# A nanobody interface with a Peptidase A2 domain-containing protein

The target, a Peptidase A2 domain-containing protein from the Terrabacteria group, or possibly one domain of it, had the sequence: MPRLPLTLILGDQSVEVIGLLDTGAAVSVLPYPVGLALGAVWEEQTKVVPLVGSLGQFEARALVVLASHPQITPNEAVRLVFAWTQLETAPIIFGQMNFFLEFDVCFYRSQSMFDVRLKDGG

The starting binder, a 116-residue nanobody, had the sequence: EVQLVESGGGLVQAGGSLGLSCSASGLTFSSYDTGWYRQAPGKQREFVARITKDGRTSYADTVKGRFTISRDNAKNTVYLQMNSLKPEDTAVYYCSSYNIENEFYWGQGTLVTVSS

Predicted starting complex, target first:
């Protein structure tokens, strides 16, 4: 599964992560320790996000962050919404809501490569 | 096996100072971002301070100007100096190290109690 590095930003904190590009995931997922490292406070996030499968055993709450990449977003950070789960070992997933709403992704299977490009502001 | 061990917790009066230490085996702090987190009774764990592998520091707003994080690479130890302590600083303090590969390690915590 393709992996993409991004810098996540919340307030004065930033954390570099590598996430899985998962076109089959309905939502993006962020593990508990990463939200903590960004300075997020669990009790301040009030919107519960239901997850399915093994992730559904743990509560998740919506967390809005900025994301940047020096090549994909050279001029501006983009708002991403994660299901911030209490599962400490959860994978970092970039999913349909809202990573693939903000970015175009092309996969080149014969070259074992992929490209990511920010969608036009629209 | 990676182990992080916090020490230095205890009982202190409001306005006092306390220094915490985090020692590691199985990892080298200069290769990880390392932070202090705390968990007060009935609350979830929250961020306190961070030192990056490159040595940059940052703090939660609630502790800025009172707490200082530092690292001694030769001793493979991270410190949290806590000054001007308040009763609301009472918590179990955890050391945690992480990197871009989503490798997260936690210590068992050290209790800090600040009495009025």
């Amino acid at each position: 599964m393709p992996r993409l590095p991004l810098t996540l930003i919340l307030g004065d904190q930033s954390v570099e992560v590598i996430g899985l590009l998962d076109t089959g995931a309905a939502v993006s997922v962020l593990p508990y320790p990463v939200g903590l490292a960004l300075g997020a406070v669990w009790e301040e996030q009030t919107k519960v996000v239901p997850l399915v499968g093994s992730l559904g055993q743990f509560e998740a709450r919506a967390l809005v962050v900025l994301a940047s990449h020096p090549q994909i977003t050279p001029n501006e950070a983009v708002r991403l919404v994660f299901a911030w789960t209490q599962l400490e070992t959860a994978p970092i997933i970039f999913g349909q809501m809202n990573f693939f709403l903000e970015f175009d992704v092309c996969f080149y299977r014969s070259q074992s490569m992929f490209d990511v490009r920010l969608k036009d502001g629209g | 096996e990676v182990q992080l061990v916090e020490s230095g917790g205890g009982l202190v009066q409001a306005g006092g100072s306390l220094g915490l230490s985090c020692s590691a085996s199985g990892l080298t702090f200069s290769s990880y971002d390392t932070g202090w987190y705390r968990q007060a009774p009935g609350k979830q764990r929250e961020f306190v301070a961070r030192i990056t592998k490159d040595g940059r520091t940052s703090y939660a707003d609630t502790v800025k100007g009172r707490f200082t994080i530092s690292r001694d690479n030769a001793k493979n130890t991270v410190y949290l100096q806590m000054n001007s302590l308040k009763p609301e600083d009472t918590a179990v303090y955890y050391c945690s190290s992480y990197n871009i590969e989503n490798e997260f390690y936690w210590g068992q915590g050290t209790l800090v109690t600040v009495s009025s």

Residues were numbered sequentially along each chain, without an antibody numbering scheme. Every structure and every judgement of binding here came from computation rather than experiment.

The site joined a target strand (Q13 to I18) and a helical stretch (Y32 to A37). In the binder's CDR3, I100 lay against the strand and F104 against the helix, while R50 of CDR2 hydrogen-bonded to the backbone of both. Binder framework residues Y37, Q44 and W106 also met the helix.

## CDR3 and its neighbours across the strand and helix

The first mutant was S58T+I100D. Binder S58 had hydrogen-bonded to target Q13, and I100 had rested on target E16, V17 and I18. The pair was predicted to hurt binding severely. No reliable complex emerged, so the cause was uncertain, although a carboxylate would plausibly suit this partly nonpolar, partly acidic patch poorly.

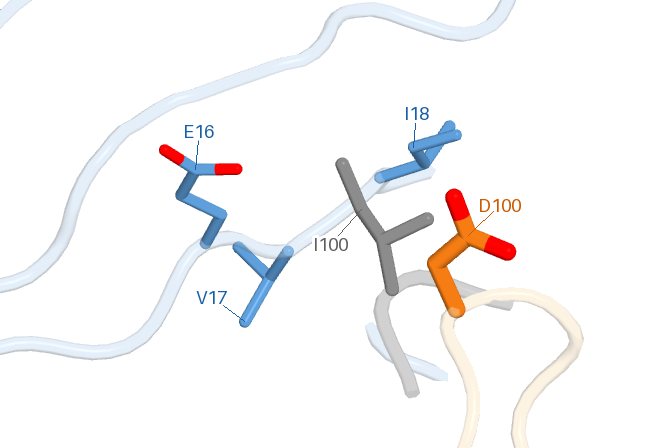
I100D beside target E16, V17 and I18, with the old side chain gray, the new one orange and target residues blue. In every panel, a dashed line is a polar contact in that particular model; the text goes by what most predictions agree on, which may be fewer bonds.

I100D+F104W combined the same strand edit with a larger ring in place of F104, which had touched target P33 and V34. By the model's reckoning, this mutant bound about as well as the starting design, which was retained. D100 sat near the like charge of target E16, and W104 lay on target P33. A favourable tryptophan may have offset an unfavourable aspartate.

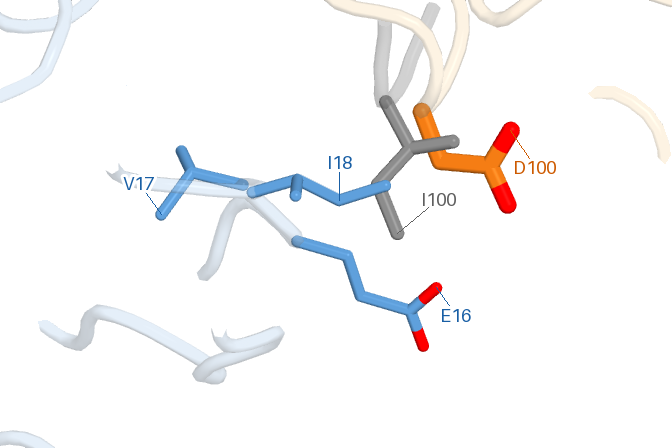
I100D with target E16, V17 and I18.

F104M replaced the ring over target P33 and V34 with a flexible chain. When it was introduced, the predicted complex was far weaker than the starting one. The binder found no dependable placement, suggesting that hydrophobicity without a flat face was insufficient here.

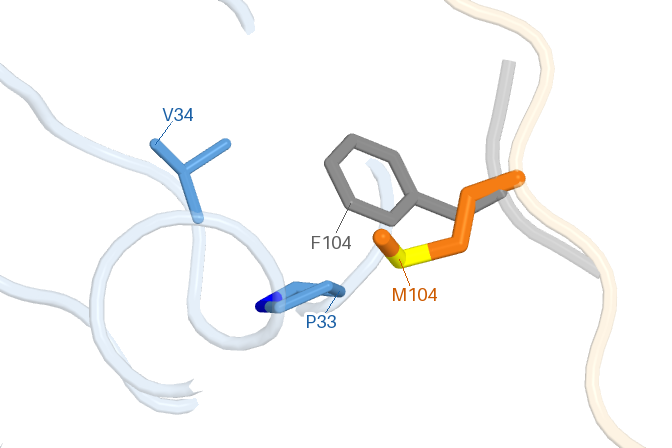
F104M laid onto the earlier design's pose, with target P33 and V34.

I100F+N102M altered the residue on target E16 to I18 and another that had touched target I92. Modelled recognition of the target was much poorer than in the starting design. With no trustworthy pose, the loss could not be assigned to either edit.

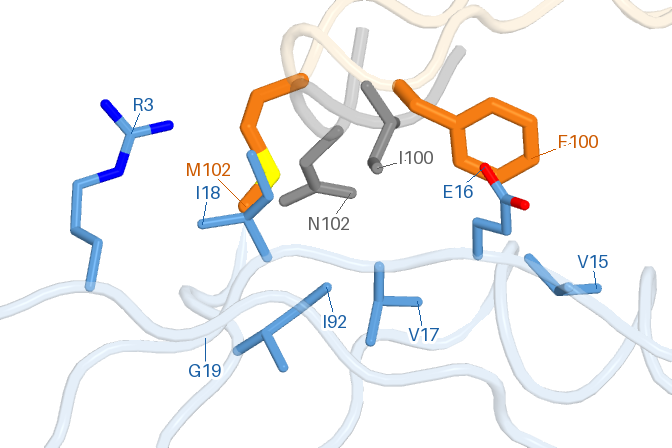
I100F+N102M laid onto the earlier pose, with target R3, V15 to G19 and I92.

Y98F+F104W removed the hydroxyl from Y98, which had lacked a steady target contact, and enlarged the ring on target P33 and V34. In the prediction, the pair helped binding, and it became the best design so far. F98 met target V15 and A37, while W104 covered P33 and V34. Either ring might have buried more nonpolar surface.

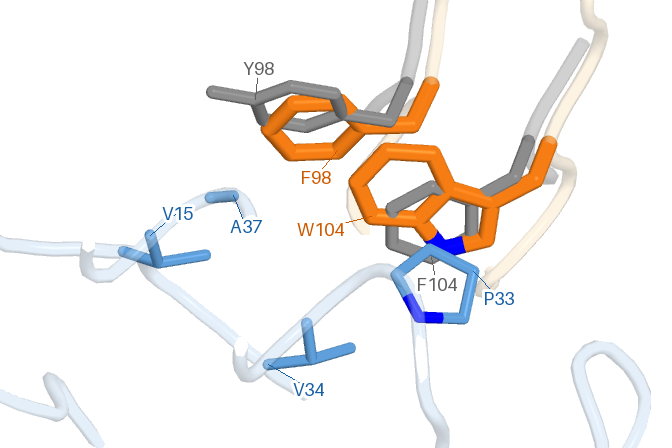
Y98F+F104W with target V15, P33, V34 and A37.

## The charged contacts and position 100

With F98 and W104 carried forward, the next mutant was R50H+I100L. R50 had hydrogen-bonded to target Q13 and the backbone of S14 and A37, and I100 had lain along the target strand. The mutant lost much of its predicted affinity and had no well-defined pose. Histidine may have lacked arginine's reach, although leucine's different branching could also have mattered.

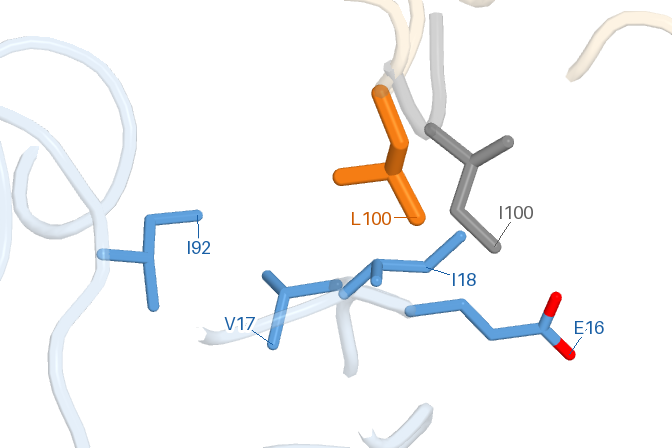
I100L laid onto the earlier pose, with target E16, V17, I18 and I92.

E101G removed the binder side chain that had formed a salt bridge with target R3. This edit was computed to hurt binding greatly relative to the best design so far. No convincing complex remained. The lost charge pair was a likely cause, and glycine may also have loosened CDR3.

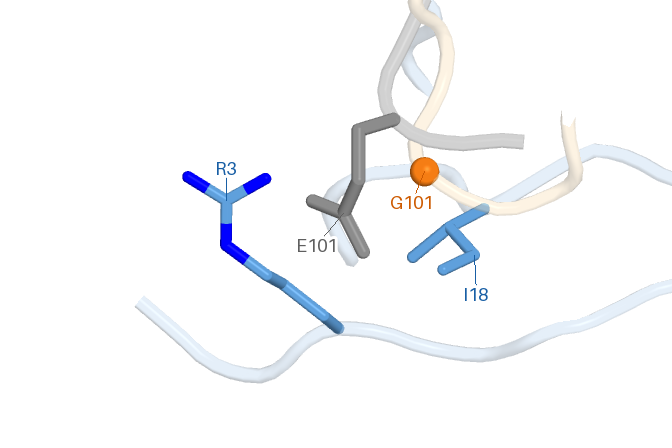
E101G with target R3 and I18.

R50Y+I100F put aromatic rings in place of the arginine bridging target strand and helix and the isoleucine on target E16 to I18. The model judged it a far weaker binder than the best design so far. Its placement was unresolved, but tyrosine was unlikely to reproduce arginine's spread of hydrogen bonds, and phenylalanine may have crowded the strand.

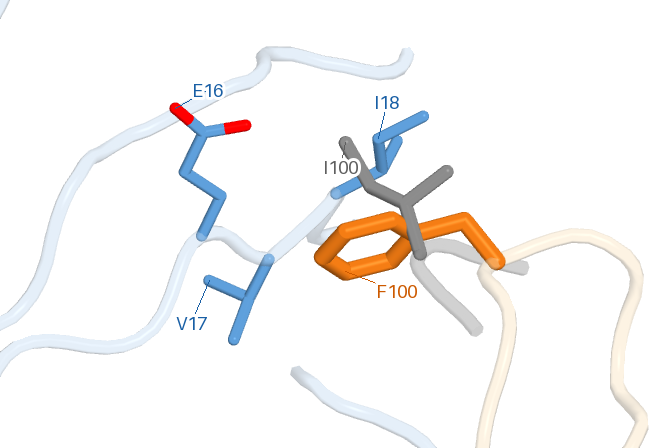
I100F laid onto the earlier pose, with target E16, V17 and I18.

R50Q+I100Y offered an amide to target Q13, S14 and A37, and a phenol to the patch under I100. With these edits, the modelled complex was much weaker than that of the best design so far. Again no pose was reliable, and shorter reach at position 50 could not be separated from added bulk at 100.

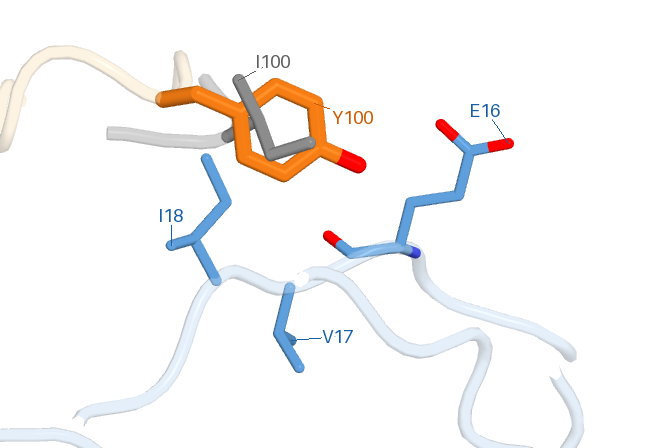
I100Y laid onto the earlier pose, with target E16, V17 and I18.

## Along the target strand

Y59N+F98Y changed a CDR2 residue whose backbone had hydrogen-bonded to target Q13, and restored the hydroxyl to the ring on target V15 and A37. Predicted recognition improved, making this the best design so far. N59 kept the backbone bond, and Y98 touched only V15. Elsewhere, binder R45 gained contact with target L36, while binder W106 lost its contacts with target P33 and E88. These shifts did not clearly explain the gain, and neither edit was isolated.

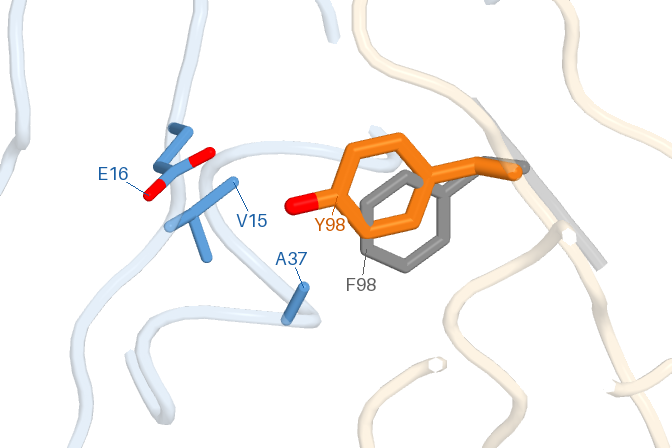
F98Y with target V15, E16 and A37.

On this background of N59 and W104, Y98N+I100V shortened the side chains lying on target V15 and on E16 to I18. The pair appeared roughly neutral for computed binding and was not kept. N98 made no persistent contact, V100 still reached target E16 and I18, and binder R50 lost its bond to target Q13. Valine, β-branched like isoleucine, probably preserved the essential packing.

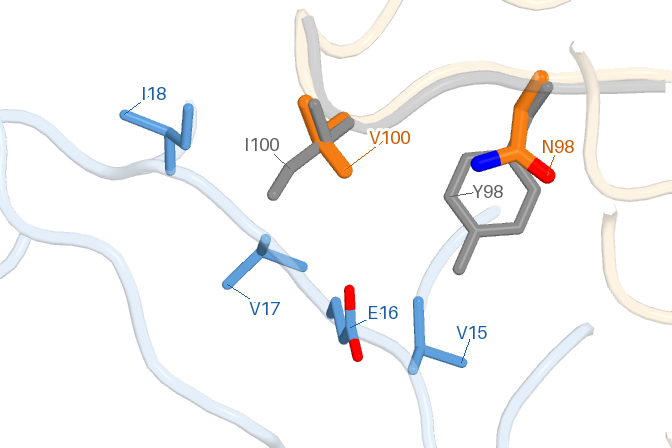
Y98N+I100V with target V15, E16, V17 and I18.

I100D was then made alone, placing a charge where isoleucine had covered target E16, V17 and I18. The mutant's expected affinity fell far below that of the best design so far. D100 touched only I18, consistent with a need for nonpolar surface here and with the idea that W104 had masked this cost earlier.

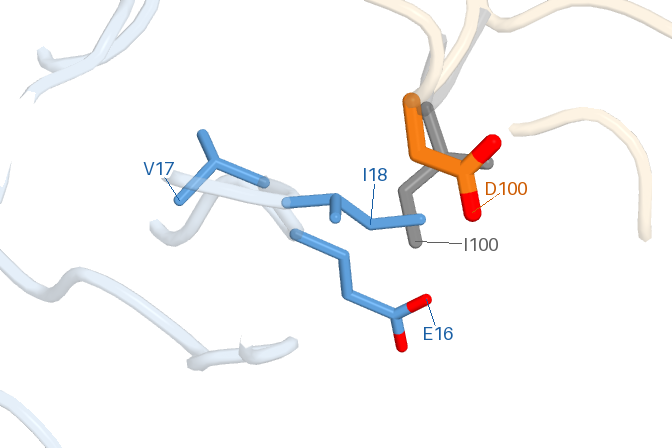
I100D with target E16, V17 and I18.

R50P+N59S replaced the arginine bonded to target Q13, S14 and A37, along with the asparagine whose backbone met Q13. Together they were predicted to impair binding heavily, and were discarded. No credible pose was found. Proline could not donate arginine's hydrogen bonds and may have distorted the binder's backbone, although a contribution from serine was not excluded.

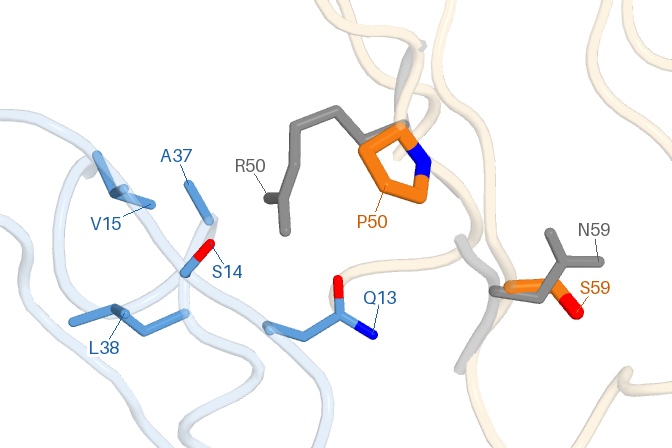
R50P+N59S laid onto the earlier pose, with target Q13, S14, V15, A37 and L38.

Y98H substituted a smaller ring for the tyrosine on target V15. By the model's estimate, it was a stronger binder, and it became the best design so far. H98 only grazed V15, but binder R45 gained a salt bridge with target E88. The local contacts did not explain the improvement, which may have reflected a small resettling of the binder.

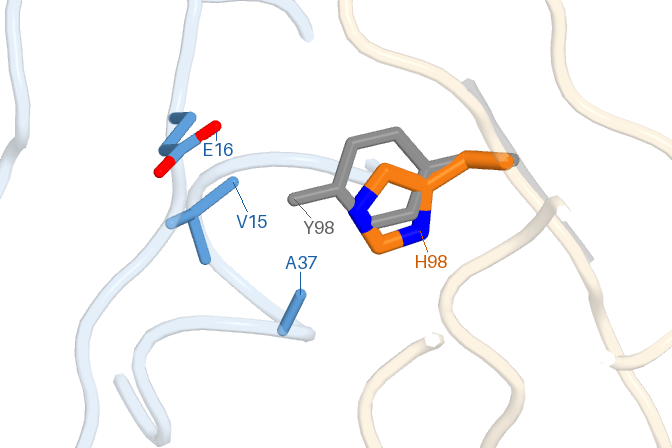
Y98H with target V15, E16 and A37.

## Position 104 on the target helix

With H98 carried forward, W104F restored the original ring over target P33 and V34. When it was introduced, the predicted complex was far weaker. F104 still touched both residues, but binder R45 lost its salt bridge to target E88, and binder N102 moved its hydrogen bond from the backbone of target A90 to that of I18. The broader indole may therefore have helped to seat the surrounding interface.

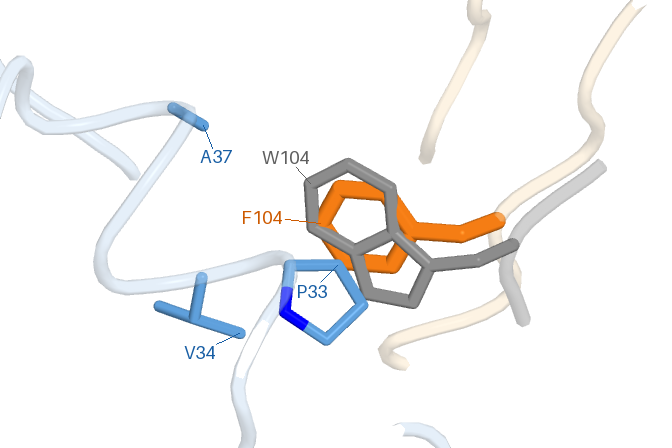
W104F with target P33, V34 and A37.

W104M exchanged the indole on target P33 and V34 for a thioether chain. Computed recognition was far poorer than in the best design so far. As with F104M, no settled pose emerged, supporting a preference for an aromatic face against the target's proline.

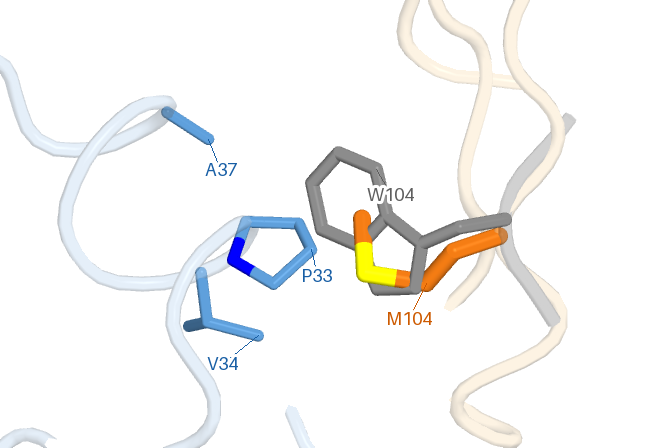
W104M with target P33, V34 and A37.

## The interface as a whole

The best design overall carried Y59N+Y98H+F104W and was predicted to bind far better than the start, through a confidently modelled interface. Its sequence was: EVQLVESGGGLVQAGGSLGLSCSASGLTFSSYDTGWYRQAPGKQREFVARITKDGRTSNADTVKGRFTISRDNAKNTVYLQMNSLKPEDTAVYYCSSHNIENEWYWGQGTLVTVSS

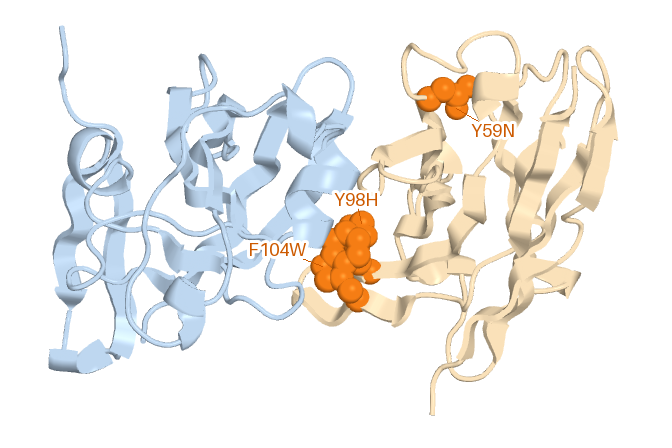
The final complex, with the target pale blue, the binder pale orange and side chains differing from the start as orange spheres.

The predictions favoured a binder with tryptophan at 104 over target P33 and V34, a β-branched nonpolar residue at 100 on the target strand, and glutamate at 101 opposite target R3. They also favoured keeping R50 against the backbone of target S14, although it was never changed alone. Binder position 98 was more permissive, with histidine preferred to tyrosine, while the benefit of N59 was never isolated. The binder's Y37, Q44, R45, F47 and K64 supplied framework contacts but went untested.

The choices that the predictions most clearly disfavoured were aspartate at 100, glycine at 101, and methionine or a return to phenylalanine at 104. Leucine or aromatic rings at 100 and replacements for R50 also appeared best avoided, on the weaker evidence of paired edits.